Reshaping a minibinder for phosphoglycerate mutase

A leucine at the very end of the chain marks one edge of this site on phosphoglycerate mutase from the Parcubacteria group.

Target: MKDSGNTFFLLRHGQTDFNVRGLIAALIEESSNNPPHLNEVGENQARDAAESLANESIDFIYSSPFKRTVQTASIVSERVGIETKVDNRLREVEAGTLAGWTIADWEKYFEGKNTLTEGPPGGESLNDVRERAAEFLNDVNSRHKGKNILVVSHGDTLWMMQSILLGIEGEAILKTPYIENGEIKKFVVRAL

Starting binder: MSKRGWQDVIIFRNDDFNINIIIEEEDGKARATVRIVDEEGIREISFDLDEEELEELERLLDAL

Folding the sequences together gives this model.
Amino acid sequence: MKDSGNTFFLLRHGQTDFNVRGLIAALIEESSNNPPHLNEVGENQARDAAESLANESIDFIYSSPFKRTVQTASIVSERVGIETKVDNRLREVEAGTLAGWTIADWEKYFEGKNTLTEGPPGGESLNDVRERAAEFLNDVNSRHKGKNILVVSHGDTLWMMQSILLGIEGEAILKTPYIENGEIKKFVVRAL
Amino acid sequence: MSKRGWQDVIIFRNDDFNINIIIEEEDGKARATVRIVDEEGIREISFDLDEEELEELERLLDAL
Repeated sequence: MKDSGNTFFLLRHGQTDFNVRGLIAALIEESSNNPPHLNEVGENQARDAAESLANESIDFIYSSPFKRTVQTASIVSERVGIETKVDNRLREVEAGTLAGWTIADWEKYFEGKNTLTEGPPGGESLNDVRERAAEFLNDVNSRHKGKNILVVSHGDTLWMMQSILLGIEGEAILKTPYIENGEIKKFVVRAL
Repeated sequence: MSKRGWQDVIIFRNDDFNINIIIEEEDGKARATVRIVDEEGIREISFDLDEEELEELERLLDAL
């Protein structure tokens, strides 16, 4: 990734009822009449995040197109006065045939498998997610220099994006900390 | 300085290596981790900072 002096704020969308129930929310649920959306805790998390970001001089906001991320980004947009730009590369990992499974059953399915290289049938591996996260970061770094950039996205996508920002590759990626609902992580990138 | 309770990561890199400086604040104390990522792998050292040491570190990092 080429360094452009940008600061990245990574924000995972606020809590939804799918998070509370330990359910995998995939693209198919997003197509429903009532896609996963922020619950009251999630709305409060987004408001707290917006307040924390108010003094960070955010220049650009990018969001996944999913309802829960757009809701989170909109709450921040209203507080900081910056329009949200939707980017499909920020969507969550495609779960394929595991859509709607519990996280526990997901973990059982992947027991003994390498999630970086193996995805569910009809879905994405974590390396697939990492590849599109890298494309997003390269594009943003080509268009912006020395800017404060908020990225509103999902657990696996931000986990892979974090690994790119840290410069961590291979199986060491899976040992980096995961991001929680409503959590912000700030990455200041400086050339030496 | 800011007491937001989130992790700040400062990343310094060139063609030869990548350095992450991770600052975490908890209960009025900070813990810094310096991580070097290069072709030999990942190496880290962590140490605690008091408030004065943290302010000095942040000032020095801002000067870079």

All structures and changes in binding here are predictions, not measurements. Each mutant is made from the best design so far, called the reference, and its swaps are kept only if it scores above that design. Swaps are always in the 64-residue binder, and residues numbered above 64 are always the target's.

Mutant 1. Q: What does D62P do in the helix, where binder Asp62 grazes Arg190? A: It scores below the reference. No reliable pose emerges, perhaps because proline disturbs the helix beside binder Leu61, whose backbone hydrogen-bonds to Arg190.

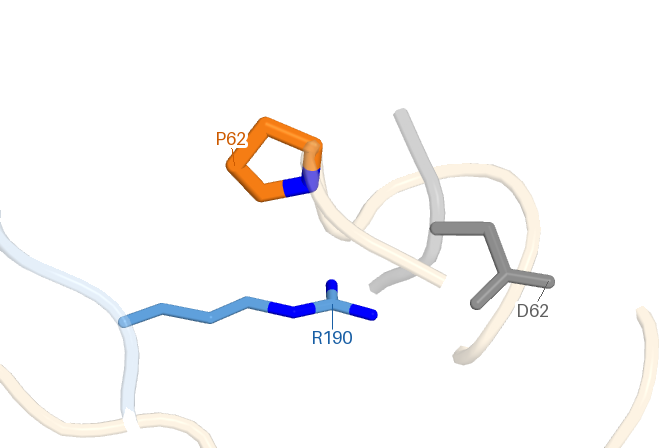
D62P laid onto the reference pose near Arg190, with the old side chain gray, the new one orange and target residues blue. Dashes in these pictures mark polar contacts in a single prediction; the text follows the consensus of the predictions, so the two can differ.

Mutant 2. Q: What about R13L, when binder Arg13 salt-bridges target Asp3 and hydrogen-bonds to the backbones of Leu165 and Leu192? A: The mutant scores level with the reference. Leucine rests on Val189 and pairs its backbone with Arg190 and Leu192. That may offset the lost side-chain bonds and the loss of binder Phe17's contact with Leu192 and binder Asn18's with Leu166.

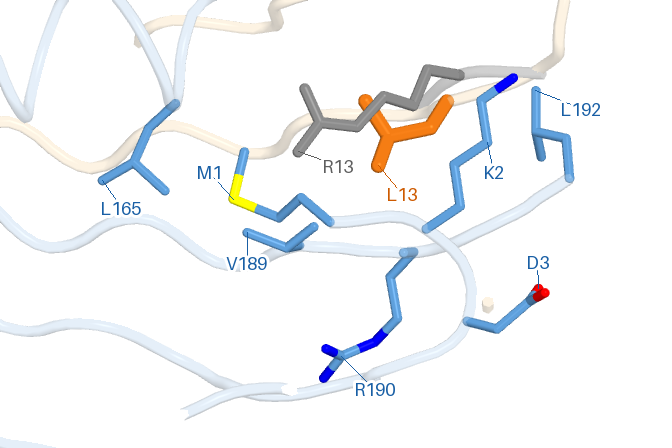
R13L with target Asp3, Leu165, Val189 and Leu192.

Mutant 3. Q: How do Q7W, R13I and F17E fare, replacing a glutamine backbone-paired with Lys186, the salt-bridging arginine and a ring on Leu192? A: Together they score below the reference, with no dependable pose. A charge beside nonpolar Leu192 may be unwelcome, but no swap is isolated.

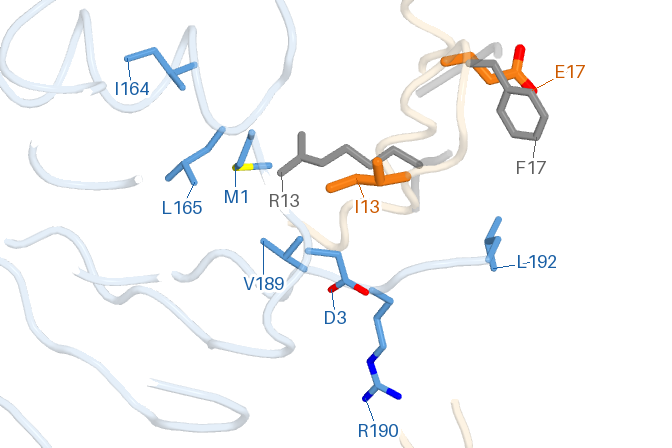
R13I and F17E with target Asp3, Val189 and Leu192.

Mutant 4. Q: What follows from F12Q, where binder Phe12 lies against Arg190 and Leu192? A: It scores below the reference, and its placement is uncertain. A flat ring probably covers the leucine and the arginine's hydrocarbon stem better than an amide can.

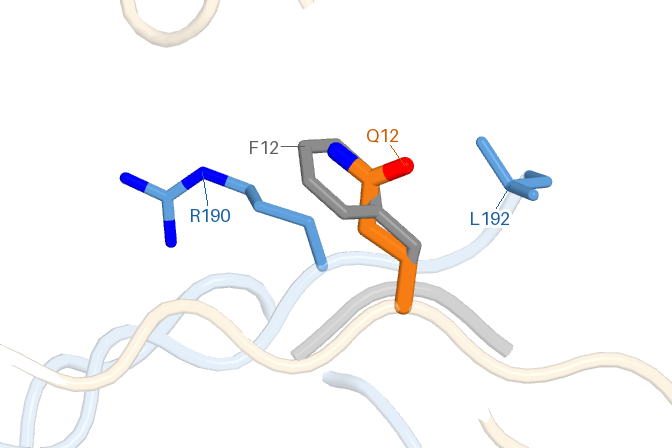
F12Q with Arg190 and Leu192.

Mutant 5. Q: What if F12W enlarges that ring, while R35K and I42V alter contacts with Ile168 and V37L changes a valine skimming the same loop? A: The set scores below the reference. With no trustworthy pose, the cause stays open.

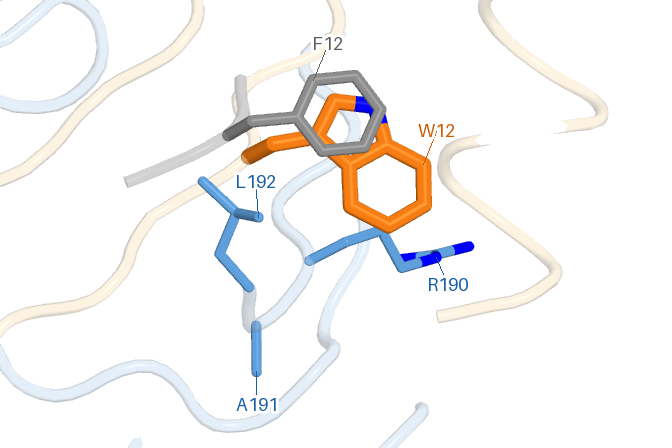
F12W with Arg190, Ala191 and Leu192.

Mutant 6. Q: What does I10Y do, where binder Ile10 only brushes Val188 and Arg190? A: This mutant scores above the reference and replaces it. Tyrosine settles against Val188, suggesting that its longer side chain covers nonpolar surface that isoleucine hardly reaches.

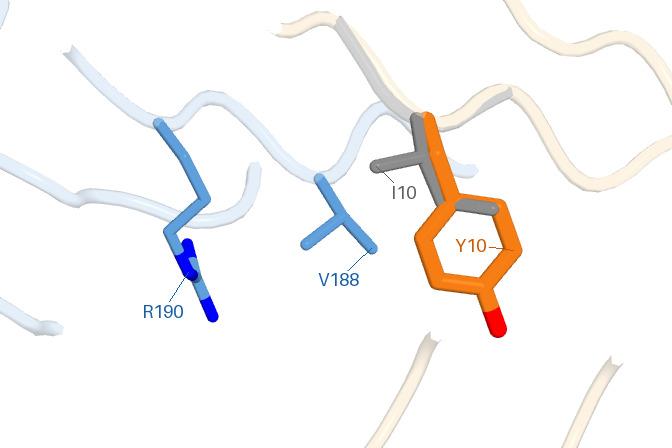
I10Y with Val188 and Arg190.

Mutant 7. Q: How does R35I fare, given that binder Arg35 leans on Ile168? A: It scores far below the reference and has no reliable pose. Despite its nonpolar neighbor, this position may need a flexible side chain with a water-friendly tip, which isoleucine lacks.

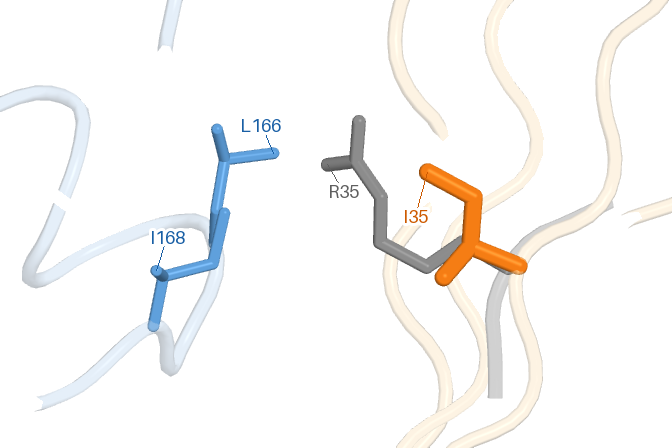
R35I with Leu166 and Ile168.

Mutant 8. Q: What about S2K, at a loop serine with no lasting target contact? A: The two designs score about the same. Lysine finds no steady partner either, so its charge probably stays in solvent.

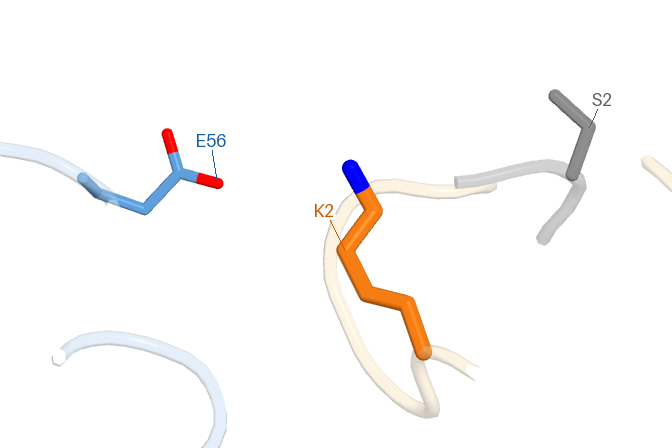
S2K near target Glu56, with the old binder laid onto the new pose.

Mutant 9. Q: What comes of Q7R, I11V and N20E? The glutamine pairs with Lys186, the isoleucine nestles among Leu165, Leu166, Phe187 and Val189, and the asparagine hydrogen-bonds to Leu166's backbone. A: They score far below the reference. The pose shifts, drawing binder Trp6 away from target Ser52 and Ile184. Arginine and valine keep their backbone pairing, but valine packs only against Val189 and glutamate hardly meets Leu166. Glutamate's inability to donate a side-chain hydrogen bond may contribute.

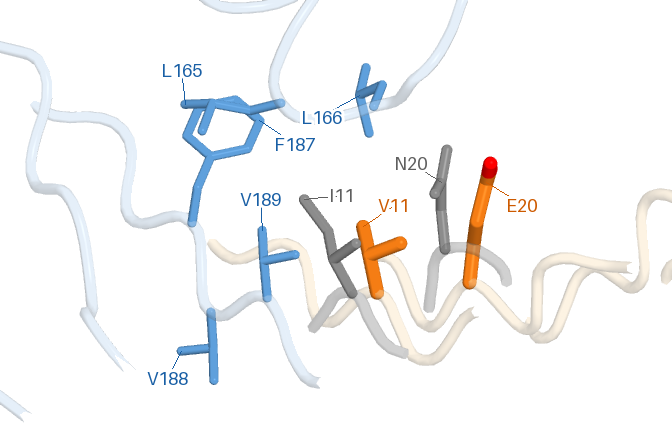
I11V and N20E with Leu165, Leu166, Phe187 and Val189.

Mutant 10. Q: And I11F, N18F, N20S and I42L, changing that nestled isoleucine, both asparagines bonded to Leu166 and a contact with Ile168? A: This combination scores far below the reference, without a credible pose. Crowding by the rings and lost hydrogen bonds are both plausible causes.

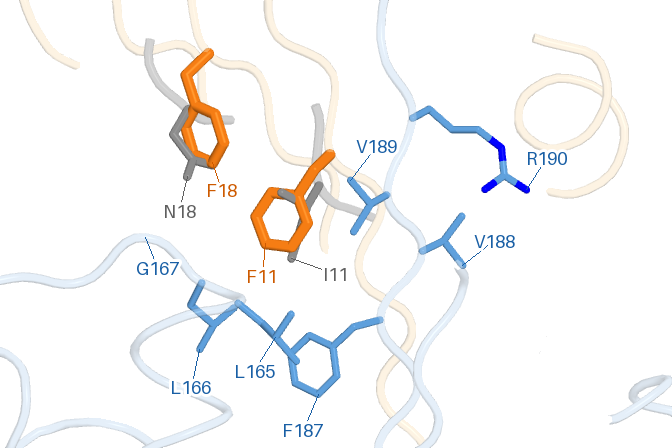
I11F and N18F with Leu166, Gly167, Phe187 and Val189.

Mutant 11. Q: What happens with W6L, I11M and R35E? Binder Trp6 touches target Phe9, Ser52, Leu53, Glu56 and Ile184, while the isoleucine lies by Val189 and the arginine on Ile168. A: The mutant scores far below the reference and cannot be placed reliably. Losing the broad aromatic ring could matter, as could the charge reversal.

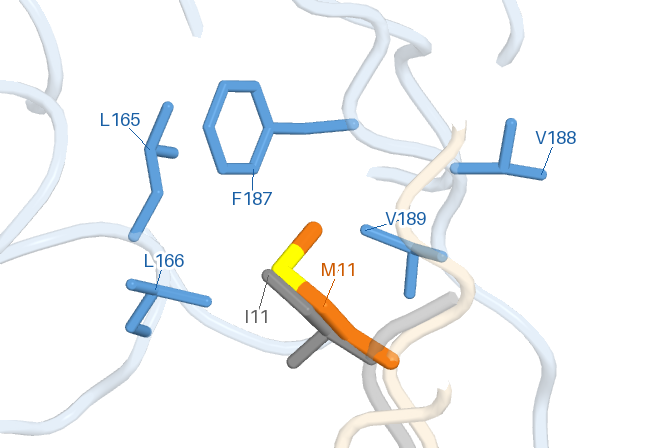
I11M with Leu165, Leu166, Phe187 and Val189.

Mutant 12. Q: How about Q7L, V9L, N14D and N20S, whose original residues meet Lys186, Phe187, Leu192 and Leu166 respectively? A: They score far below the reference, leaving the pose unresolved. Binder Val9 also pairs with Lys186 and Val188 in the reference, so losing this strand-favoring residue may be part of the cost.

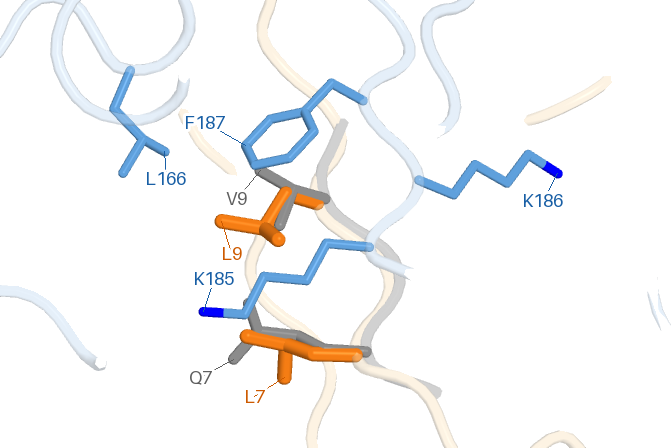
V9L and Q7L with Lys185, Lys186 and Phe187.

Mutant 13. Q: What do R4D, F12A, R13N and N18W do? The arginines salt-bridge target Glu56 and Asp3, the ring covers Arg190 and Leu192, and the asparagine bonds to Leu166. A: The result scores below the reference. Both salt bridges vanish and alanine reaches only Leu192, though the new asparagine keeps the backbone pairing. Tryptophan lies on Leu166 and Gly167, apparently without repaying the losses.

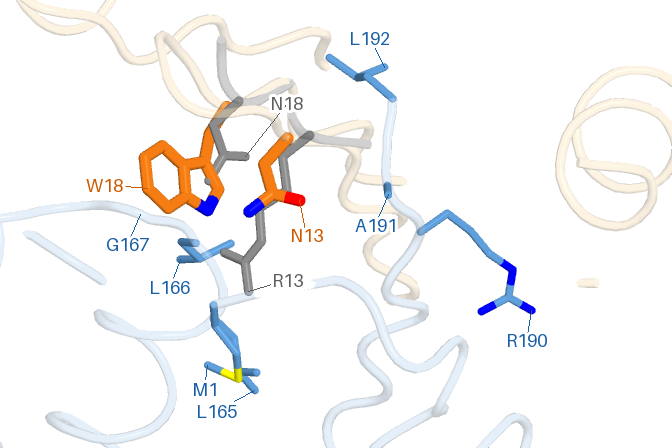
R13N and N18W with Leu166, Gly167, Arg190 and Leu192.

Mutant 14. Q: What of Y10V, N18V and E44D, replacing the ring on Val188, a hydrogen bond to Leu166 and a glutamate with no steady partner? A: This trio scores below the reference. Binder Val10 only skims Val188, Val18 meets Gly167 and Asp44 stays free. Binder Asp15 gains a salt bridge to target Lys2, but the bridge to target Asp3 goes, as does binder Gln7's pairing. Given mutant 6, losing tyrosine probably contributes.

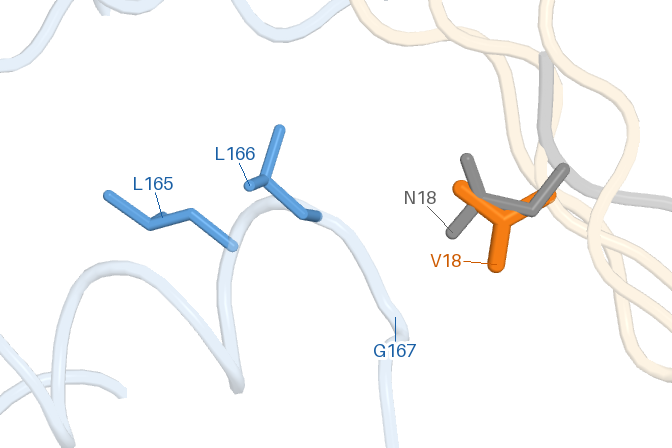
N18V with Leu165, Leu166 and Gly167.

Mutant 15. Q: Where do Q7F, I11M, N20I and I42Y lead, altering contacts with Lys186, the Val189 patch, Leu166 and Ile168? A: They score below the reference. The binder's first strand slides along the target, so phenylalanine lies on Leu166 and Phe187 and methionine pairs with Arg190 and Leu192. The new isoleucine hardly reaches Leu166 and tyrosine finds no steady partner, suggesting that the shift sacrifices the flanking contacts.

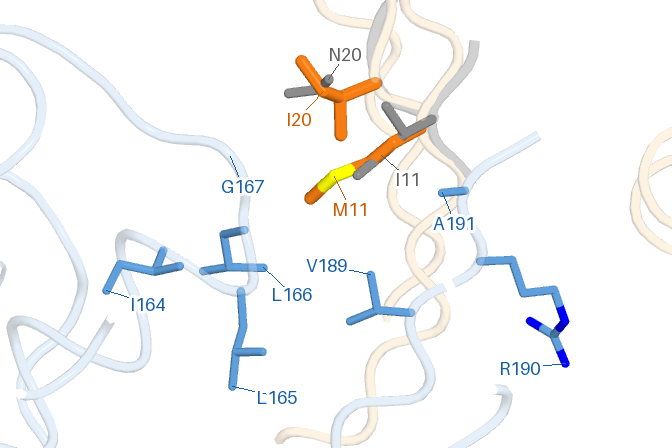
I11M and N20I with Leu166, Val189 and Arg190, the old binder laid onto the new pose.

Mutant 16. Q: What about Q7V, I11V, R13L and R35Q, at residues that meet Lys186, the Val189 patch, target Asp3 and Ile168? A: The mutant scores far above the reference, and all four swaps carry forward. Binder Val7 extends the backbone pairing to Ile184 and rests on Lys185. Binder Val11 and Leu13 stay paired, while Gln35 only grazes Ile168 and binder Val37 now presses against it. Longer strand pairing is a plausible reason, though no swap can be credited alone.

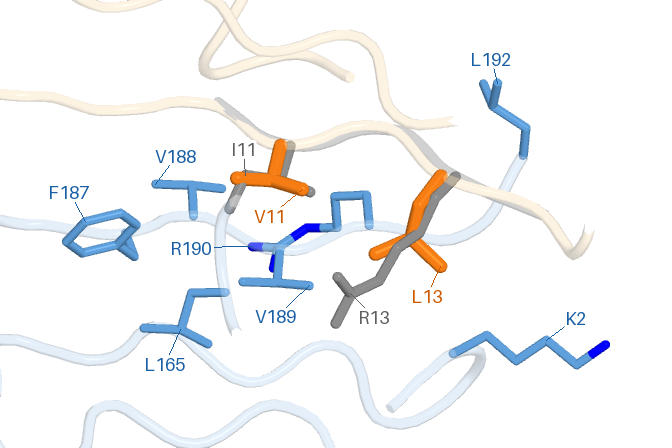
R13L and I11V with Leu165, Val189, Arg190 and Leu192.

Mutant 17. Q: How do V11I, F12G, L13R and N20S fare? The valine touches Val189, the ring and leucine both meet Arg190 and Leu192, and the asparagine bonds to Leu166. A: They score far below the reference. Isoleucine regains Leu165 and Leu166, and arginine regains target Asp3, but glycine and serine make scant contact and binder Val37 leaves Ile168. Those losses, with glycine's flexibility in a strand, probably outweigh the gains.

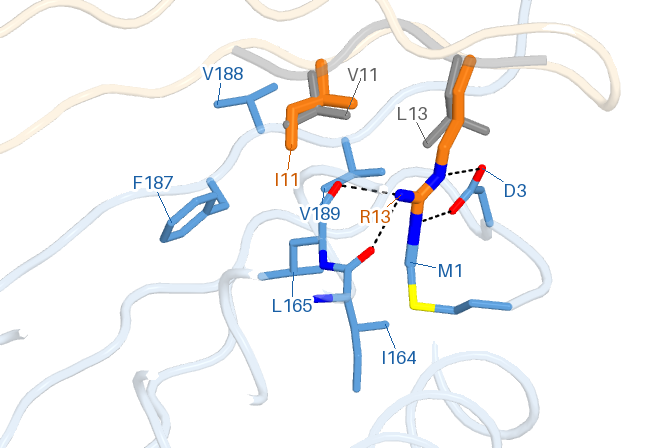
L13R and V11I with target Asp3, Ile164, Leu165 and Val189.

Mutant 18. Q: What follows from W6Y, D8L and N18T? The tryptophan spreads over target residues including Phe9, Glu56 and Ile184, the aspartate brushes Lys186, and the asparagine bonds to Leu166. A: This set scores above the reference and is kept. Tyrosine hydrogen-bonds to target Glu56 and lies against Ile184 and Lys186. Leucine also rests on Lys186, while threonine gives up the Leu166 bond. The new hydrogen bond and cover for the lysine's hydrocarbon stem may share the credit.

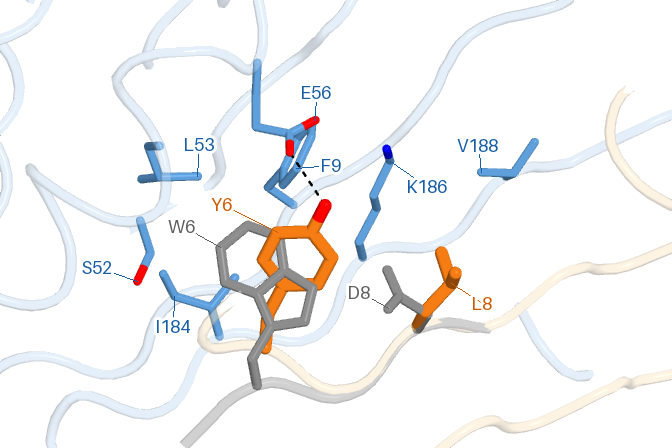
W6Y and D8L with target Glu56, Ile184 and Lys186.

Mutant 18 is the best design overall, scoring far above the start with a confidently predicted interface. It carries W6Y, Q7V, D8L, I10Y, I11V, R13L, N18T and R35Q.

Final binder: MSKRGYVLVYVFLNDDFTINIIIEEEDGKARATVQIVDEEGIREISFDLDEEELEELERLLDAL

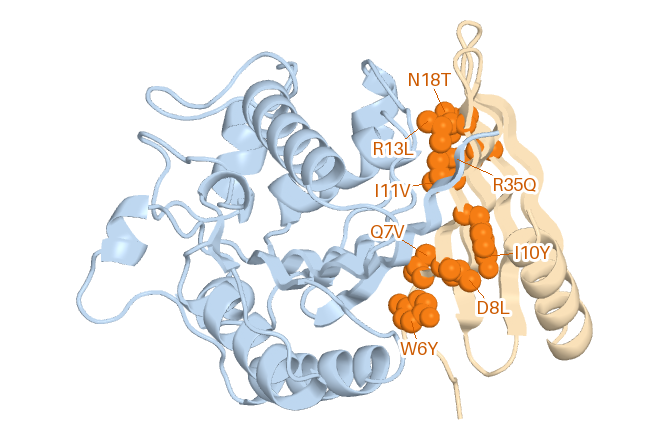
The final complex, with the target pale blue, the binder pale orange and side chains that differ from the start as orange spheres.

The predictions favor a binder that pairs a strand with the target's own, from Ile184 to Leu192. Valines at binder positions 7, 9 and 11 and leucine at 13 carry that pairing. Between them, leucine at 8 covers Lys186, tyrosine at 10 covers Val188, and phenylalanine at 12 covers Arg190 and Leu192. Single swaps support those two rings, whereas the other preferences rest on combinations.

Around the strand, the models favor an aromatic hydrogen-bond donor at binder position 6, asparagine at 20 for Leu166's backbone, branched nonpolar residues at 37 and 42 for Ile168, and glutamine or arginine at 35. The salt bridge to target Asp3 appears dispensable. They disfavor glutamine at 12, isoleucine at 35 and proline at 62, and every combination that replaces binder Phe12 or Asn20 scores below its reference.